Client: The target is the acetolactate synthase small subunit from Eubacteriales, possibly a single domain of it.

Target sequence: MTQTISVLVENRAGVLNRITGLFARRAFNIESLAVGVTDDKNISRITIIVDSGNNVVEQVEKQLNKLVDVIKVRTLDEKSLIGRELIITKVSTTAKTRQDVSNLCQIMGARIADITSTTMTLELSDTPERVDLFESLLRPFSILEVARTGVIAVQKGSGKI

Starting minibinder: QRDDDDDEIQRQIQEVFDKLLRAYLAQRDSGDDDKKLAEFIRMAISFYQEFRSSSSDDERRKIIRRAEELLEDLSGGGDGFDRFLAILRHH

Co-folded model of the target and the binder:
């Protein structure tokens, strides 16, 4: 069972280290961690995906709230969130396979970001489940590299963190 | 109205293809046979291209039904995918 935790933090040196240190000391299983600045340069938002039960999530929230740089912690409702991940991946192509990769991108809603005589660089922004599907479908085309952001998410509706 | 109908049919085909692709991958595991996965992907591309080139909603719905039938065969196990590939190869 995965849970999505949203954290607002002061954008200061050492904050991420303290958060990851907490997770390491507690042996929390983090599947994904994504960090970005908000519309306020002094505040960052961290999206954490944890593969754990509900009582673990309550412990994670409790421990995070004790950190001085943490402004707010909220576990998102999995049934009413919007979660997205970006993948950028480079595949080796030939004149014979290039059209197949292009057609796969059309089916999946991916963009072709770059083409050379021997490679194609592809990007998809979608749910993590569809990003996983896209990556799996690319396996026959000789993946040269993959970059994934991890999931970012917000709650549906008028509420905010 | 025609743009609204196209959007709905596009969502339907995308949902069916997502289910079909996931069912195939789950049945195969993270498999060792990349050749069979490549054939499955080419079959999915062929369905999608037939769908996109269709001039009528009736033909598009037929393509969706054929994909749903393949999904049932894959979910039940057995040789449904191989049988479908054999039909395509005769084309």
């Amino acid at each position: 069972m995965t849970q999505t935790i949203s954290v607002l933090v002061e954008n200061r040196a050492g904050v991420l280290n303290r958060i990851t240190g907490l997770f390491a000391r507690r042996a929390f299983n983090i599947e994904s961690l994504a960090v970005g600045v908000t519309d306020d340069k002094n505040i960052s938002r961290i999206t954490i995906i944890v593969d754990s039960g509900n009582n673990v999530v309550e412990q994670v929230e409790k421990q995070l709230n004790k950190l001085v740089d943490v402004i707010k912690v909220r576990t998102l409702d999995e049934k009413s969130l919007i979660g997205r991940e970006l993948i950028i991946t480079k595949v080796s192509t030939t004149a014979k396979t290039r059209q197949d990769v292009s057609n796969l991108c059309q089916i999946m809603g991916a963009r072709i970001a770059d083409i050379t005589s021997t490679t194609m660089t592809l990007e998809l922004s979608d749910t993590p489940e569809r990003v996983d599907l896209f990556e799996s479908l690319l396996r026959p085309f000789s993946i040269l590299e993959v970059a994934r952001t991890g999931v970012i998410a917000v709650q549906k509706g008028s509420g905010k963190i | 109205q025609r743009d609204d109908d196209d959007d709905e049919i596009q969502r339907q085909i995308q949902e069916v293809f997502d289910k079909l692709l996931r069912a195939y991958l789950a049945q195969r595991d993270s498999g060792d046979d990349d050749k069979k996965l490549a054939e499955f992907i080419r079959m999915a591309i062929s369905f999608y291209q037939e769908f996109r080139s269709s001039s009528s909603d009736d033909e598009r719905r037929k393509i969706i039904r054929r994909a749903e039938e393949l999904l049932e065969d894959l979910s039940g196990g057995g040789d449904g995918f191989d049988r479908f590939l054999a039909i395509l190869r005769h084309h």

Consultant: The structures and effects we discuss come from a prediction model, and real binding may differ.

Client: The first round is L25F, in the binder's first helix. Predicted verdict?

Consultant: The starting design has no reliable pose, so L25 has no known partner. The substitution is predicted to be neutral. With the aromatic ring the pose remains uncertain, and the start stays the running best.

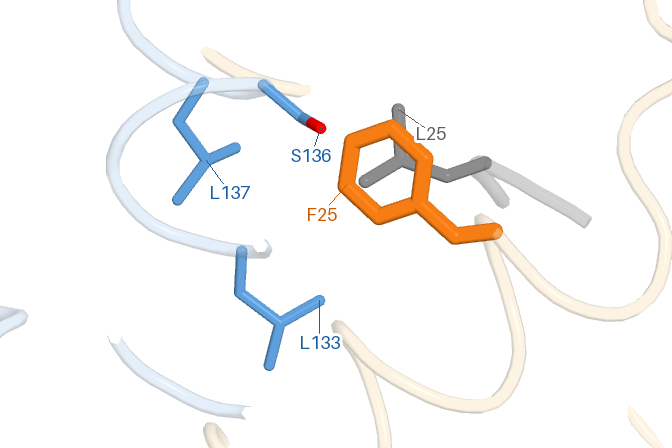
L25F near target L133, S136 and L137, with the old side chain gray, the new one orange and target residues blue. Here and below, any dashes link polar atoms that lie close in one sampled model; a bond that most other predictions lack is treated as absent in the text.

Client: In modelled binding, is L25Y an improvement or a regression over the running best?

Consultant: A regression, again without a reliable pose. Since phenylalanine is tolerated, the added hydroxyl may be the cost.

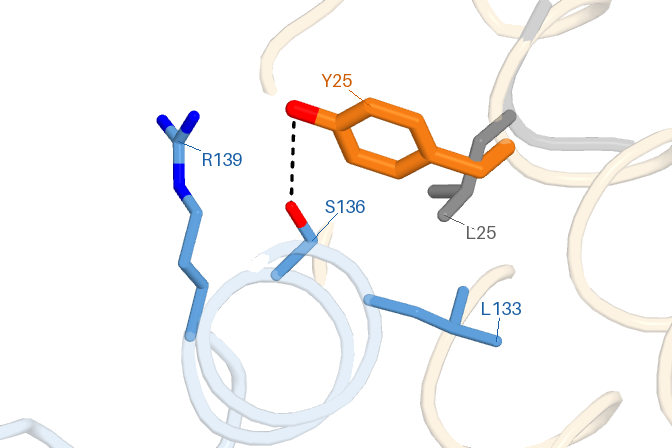
L25Y near target L133, S136 and R139.

Client: Tell me what I41T, in the binder's second helix, does to predicted affinity.

Consultant: Lowers it. Neither version has contacts I can trust, but a smaller, more polar threonine may remove useful hydrophobic surface.

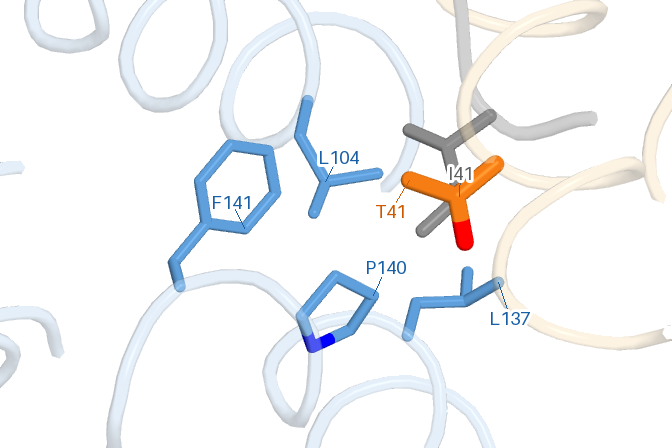
I41T near target L104, L137, P140 and F141.

Client: Predicted verdict on L21N in the first helix together with Y48N in the second?

Consultant: Detrimental, with no dependable pose before or after. Asparagine is polar and a poor helix former, so either substitution could be responsible.

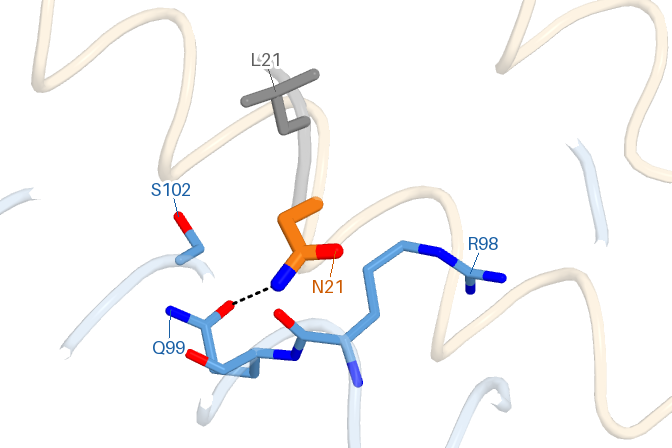
L21N near target R98, Q99 and S102, with the old binder laid onto the new pose.

Client: Is Y48V alone expected to bind better or worse than the running best?

Consultant: Worse. The pose is still unresolved, so contacts offer no explanation, though β-branched valine generally suits helices poorly.

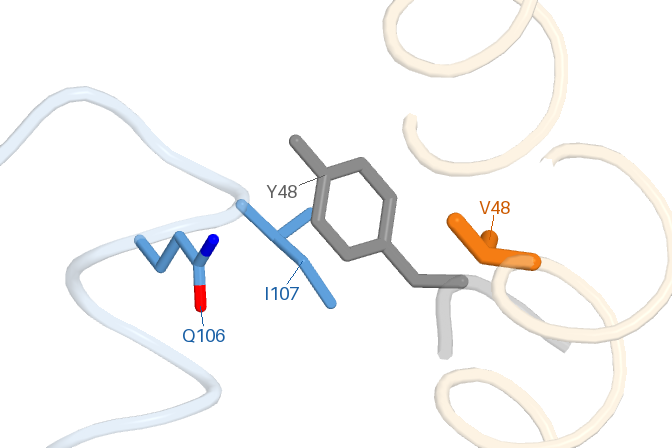
Y48V near target Q106 and I107.

Client: F17V and A44G shrink one unplaced side chain in each of those helices. What do they do to predicted affinity?

Consultant: Leave it about unchanged. A pose does emerge, with V17 resting against target I107 and G44 grazing it, but the pair is not kept.

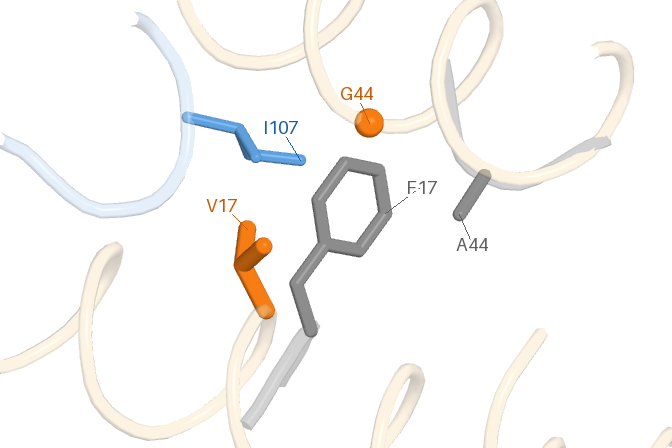
F17V and A44G near target I107.

Client: Back to binder position 48. Predicted verdict on Y48E?

Consultant: Neutral, and without a reliable pose. Glutamate favors helices more than valine or asparagine does, which might explain why it is tolerated.

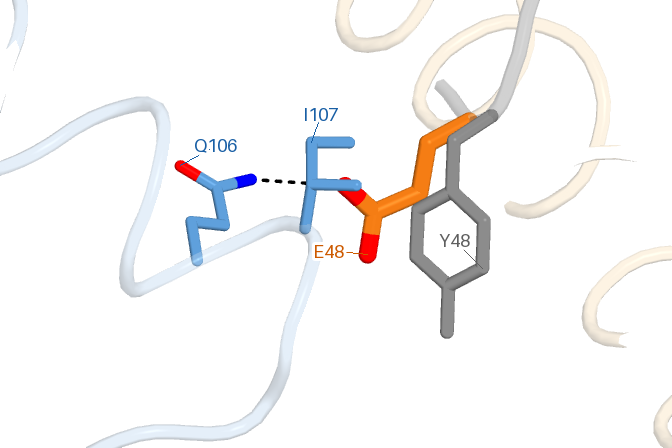
Y48E near target Q106 and I107, with the old binder laid onto the new pose.

Client: R52, further along the second helix, has no established partner either. Is R52L a predicted improvement or regression?

Consultant: Neither; it performs on par. Trading the charge for a hydrophobic side chain leaves the pose unsettled.

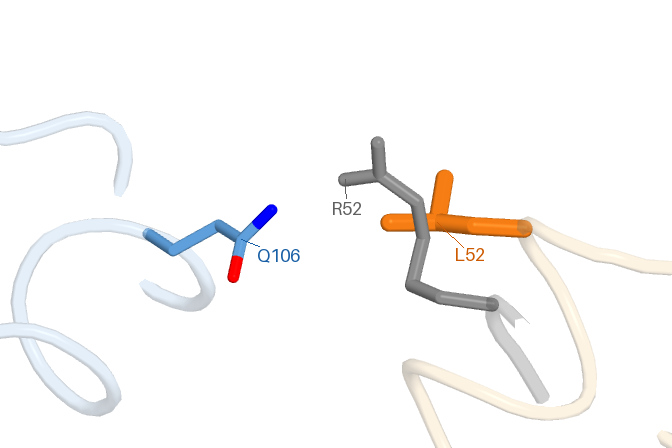
R52L near target Q106.

Client: Tell me what F47L, in the same helix and also without known contacts, does to expected affinity.

Consultant: Raises it, and this becomes the running best. The binder now takes a defined pose, yet L47 makes no consistent contact with the target. The effect is probably indirect, perhaps through how the binder's helices fit together.

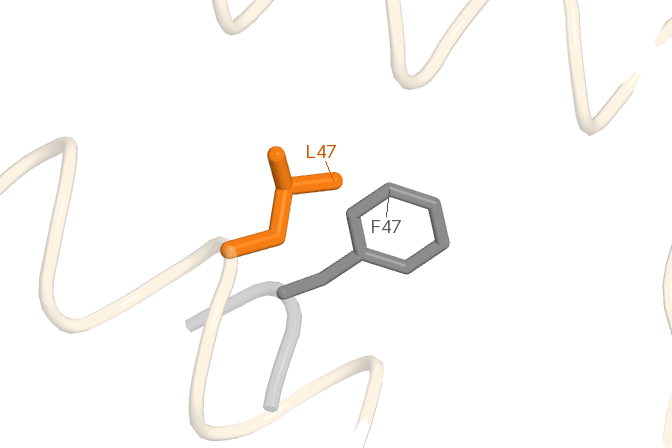
F47L, with no target residue close enough to be drawn.

Client: Next come L21A and A38R together. Predicted verdict?

Consultant: In the running best, binder L21 lies against target L133 and L137, while A38, in the second helix, has no lasting partner. The pair is predicted to be strongly beneficial, and both substitutions carry forward.

A21 keeps both leucine contacts, and R38 rests on target P140 and hydrogen-bonds to its backbone. Elsewhere, binder I45 gains contact with target D100, while binder D18 stops packing against target R130. Alanine may let the helix settle closer while arginine anchors the target's loop, but I cannot divide the credit.

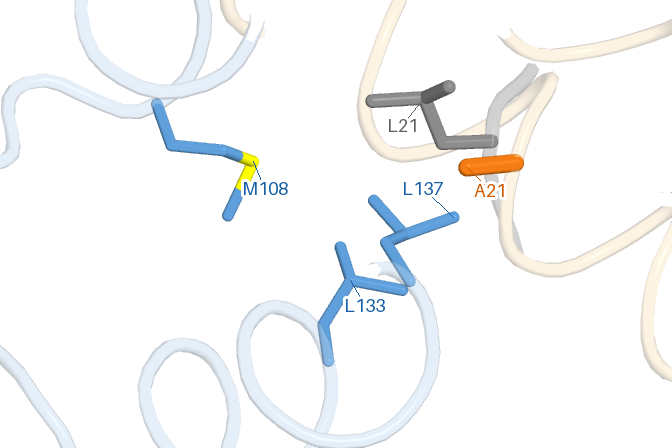
L21A near target M108, L133 and L137.

Client: In modelled binding, is F17L with R52K an improvement or a regression?

Consultant: Binder F17 covers target I107, M108 and L137, and R52 hydrogen-bonds to target Q106. The variant performs on par and is not kept. L17 only brushes I107, K52 only brushes Q106, and binder R38 loses its hydrogen bond to target P140. Those interactions apparently are not essential, which tempers the anchoring idea.

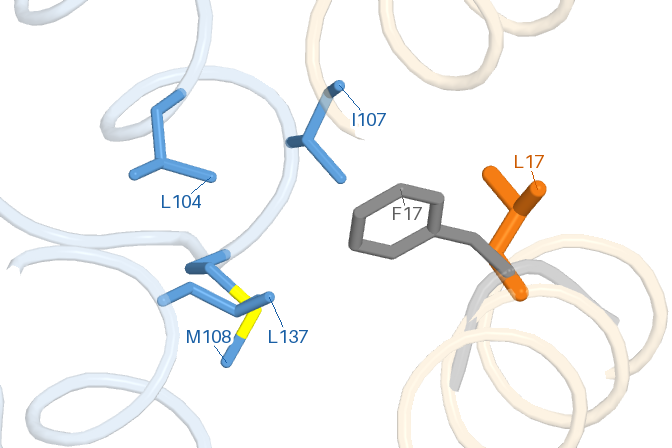
F17L near target L104, I107, M108 and L137.

Client: Binder I45 sits against target D100 and N103. Tell me what I45S does to predicted affinity.

Consultant: Leaves it about unchanged. Serine stays against N103 and hydrogen-bonds to it but no longer reaches D100, and binder Q14 loses target R130. At this polar patch, a hydrogen bond may compensate for lost packing.

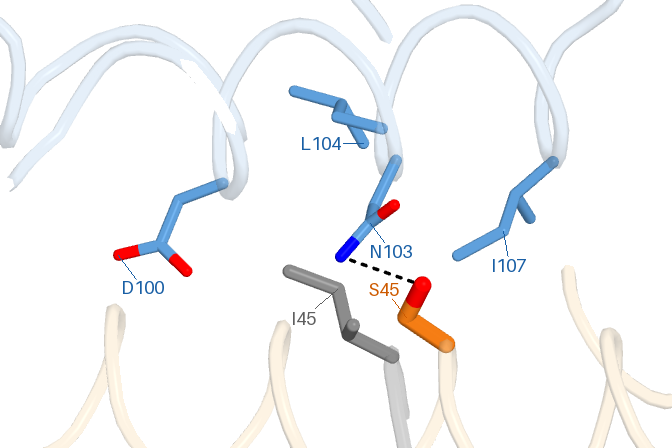
I45S near target D100, N103, L104 and I107.

Client: R52 still hydrogen-bonds to target Q106 in the running best. Predicted verdict on R52Q?

Consultant: Neutral. Glutamine makes only glancing contact with Q106. As with lysine, the bond goes at no clear cost, suggesting that it contributes little.

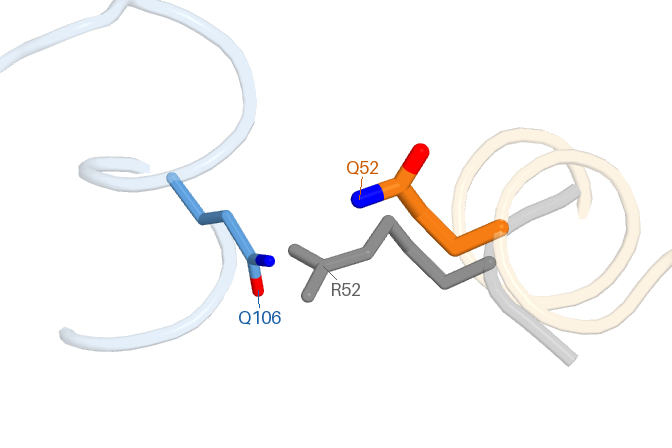
R52Q near target Q106.

Client: Binder Y48 leans on target Q106 and I107. Is Y48F expected to improve or weaken binding?

Consultant: Neither. Phenylalanine keeps I107 and gives up Q106, so the hydroxyl seems dispensable. The running best retains tyrosine.

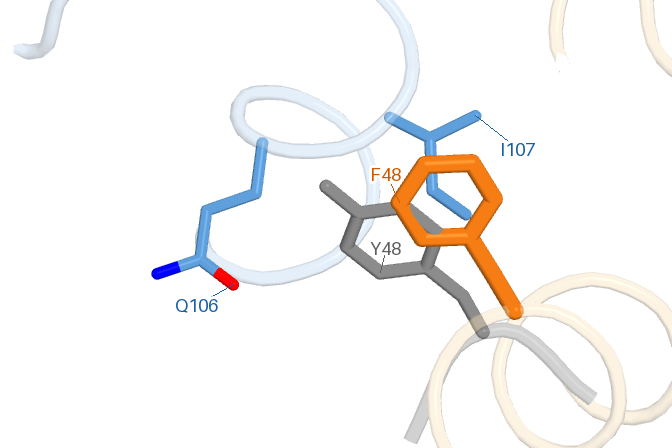
Y48F near target Q106 and I107.

Client: Tell me what A21R with D33E does to predicted affinity.

Consultant: Binder A21 nestles against target L133 and L137, and D33, in a binder loop, just grazes target R139. The pair lowers predicted affinity sharply, and the reliable pose disappears. A long, charged arginine forced against two leucines is the likelier cause, although the milder D33E is not tested separately.

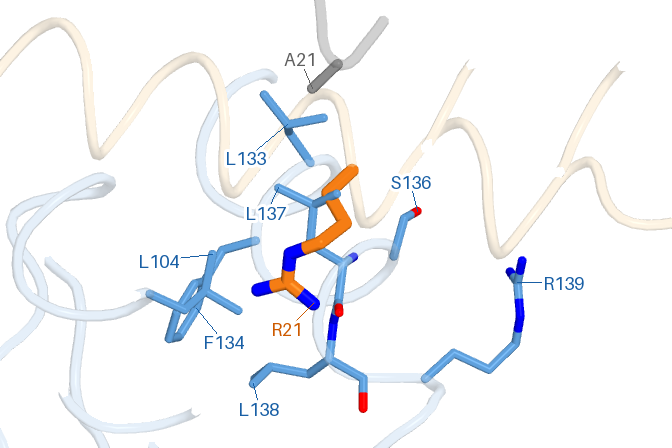
A21R near target L133, S136 and L137, with the variant laid onto the earlier design's pose.

Client: A44, in the binder's second helix, only skims target I107. Predicted verdict on A44L?

Consultant: Beneficial, and it is kept. L44 also only skims I107, so its direct contacts do not explain the gain. The larger side chain might fill space between the binder's helices and steady the binding face.

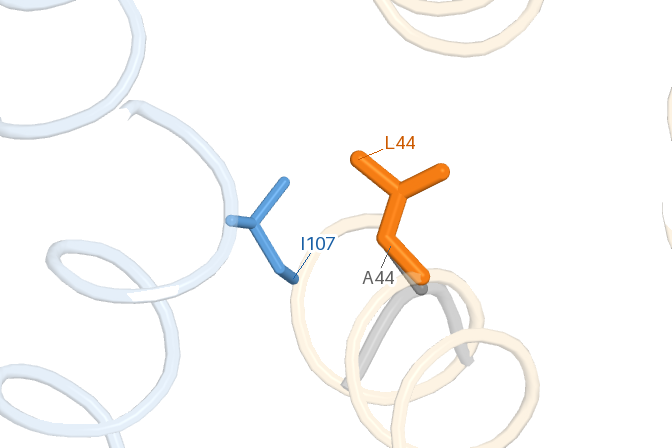
A44L near target I107.

Client: Which design is best overall, and what does this target want from a binder?

Consultant: The best carries L21A, A38R, A44L and F47L. It has a confidently modelled interface and is predicted to bind far better than the start.

Final sequence: QRDDDDDEIQRQIQEVFDKLARAYLAQRDSGDDDKKLREFIRMLISLYQEFRSSSSDDERRKIIRRAEELLEDLSGGGDGFDRFLAILRHH

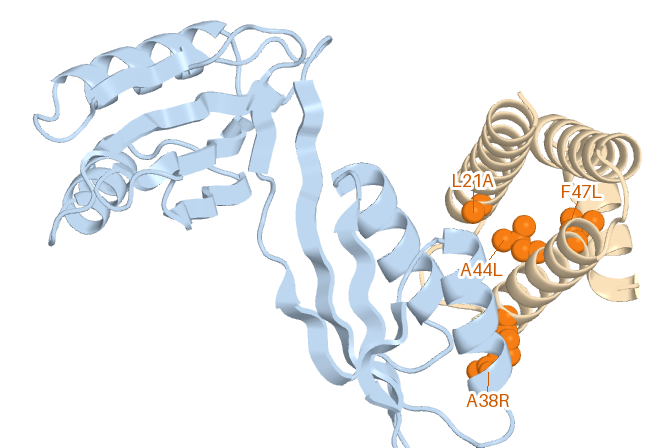
The whole final complex, with the target pale blue, the binder pale orange and side chains that differ from the start as orange spheres.

Consultant: The predictions favor two helices laid over a hydrophobic patch. Binder A21 meets target L133 and L137, binder I41 meets target L137, P140 and F141, and binder F17 and Y48 meet target I107. Binder L37 and R38 rest on target P140, with R38 also bonding to its backbone.

Complementary charges line the rim: binder D18, D34 and R42 form salt bridges with target R130, R139 and D100, respectively, and binder R22 hydrogen-bonds to the backbone of target E129. These contacts are modelled, but none is probed by a substitution.

On the binder, the predictions favor a small nonpolar residue at 21 paired with arginine at 38, hydrophobic bulk at 41, and leucine at 44 and 47, even though those two make little or no target contact. Positions 17, 45 and 52 look more forgiving, and 48 accepts either aromatic tried. They disfavor threonine at 41, valine at 48, tyrosine at 25 and, judging from paired substitutions only, polar or charged side chains at 21.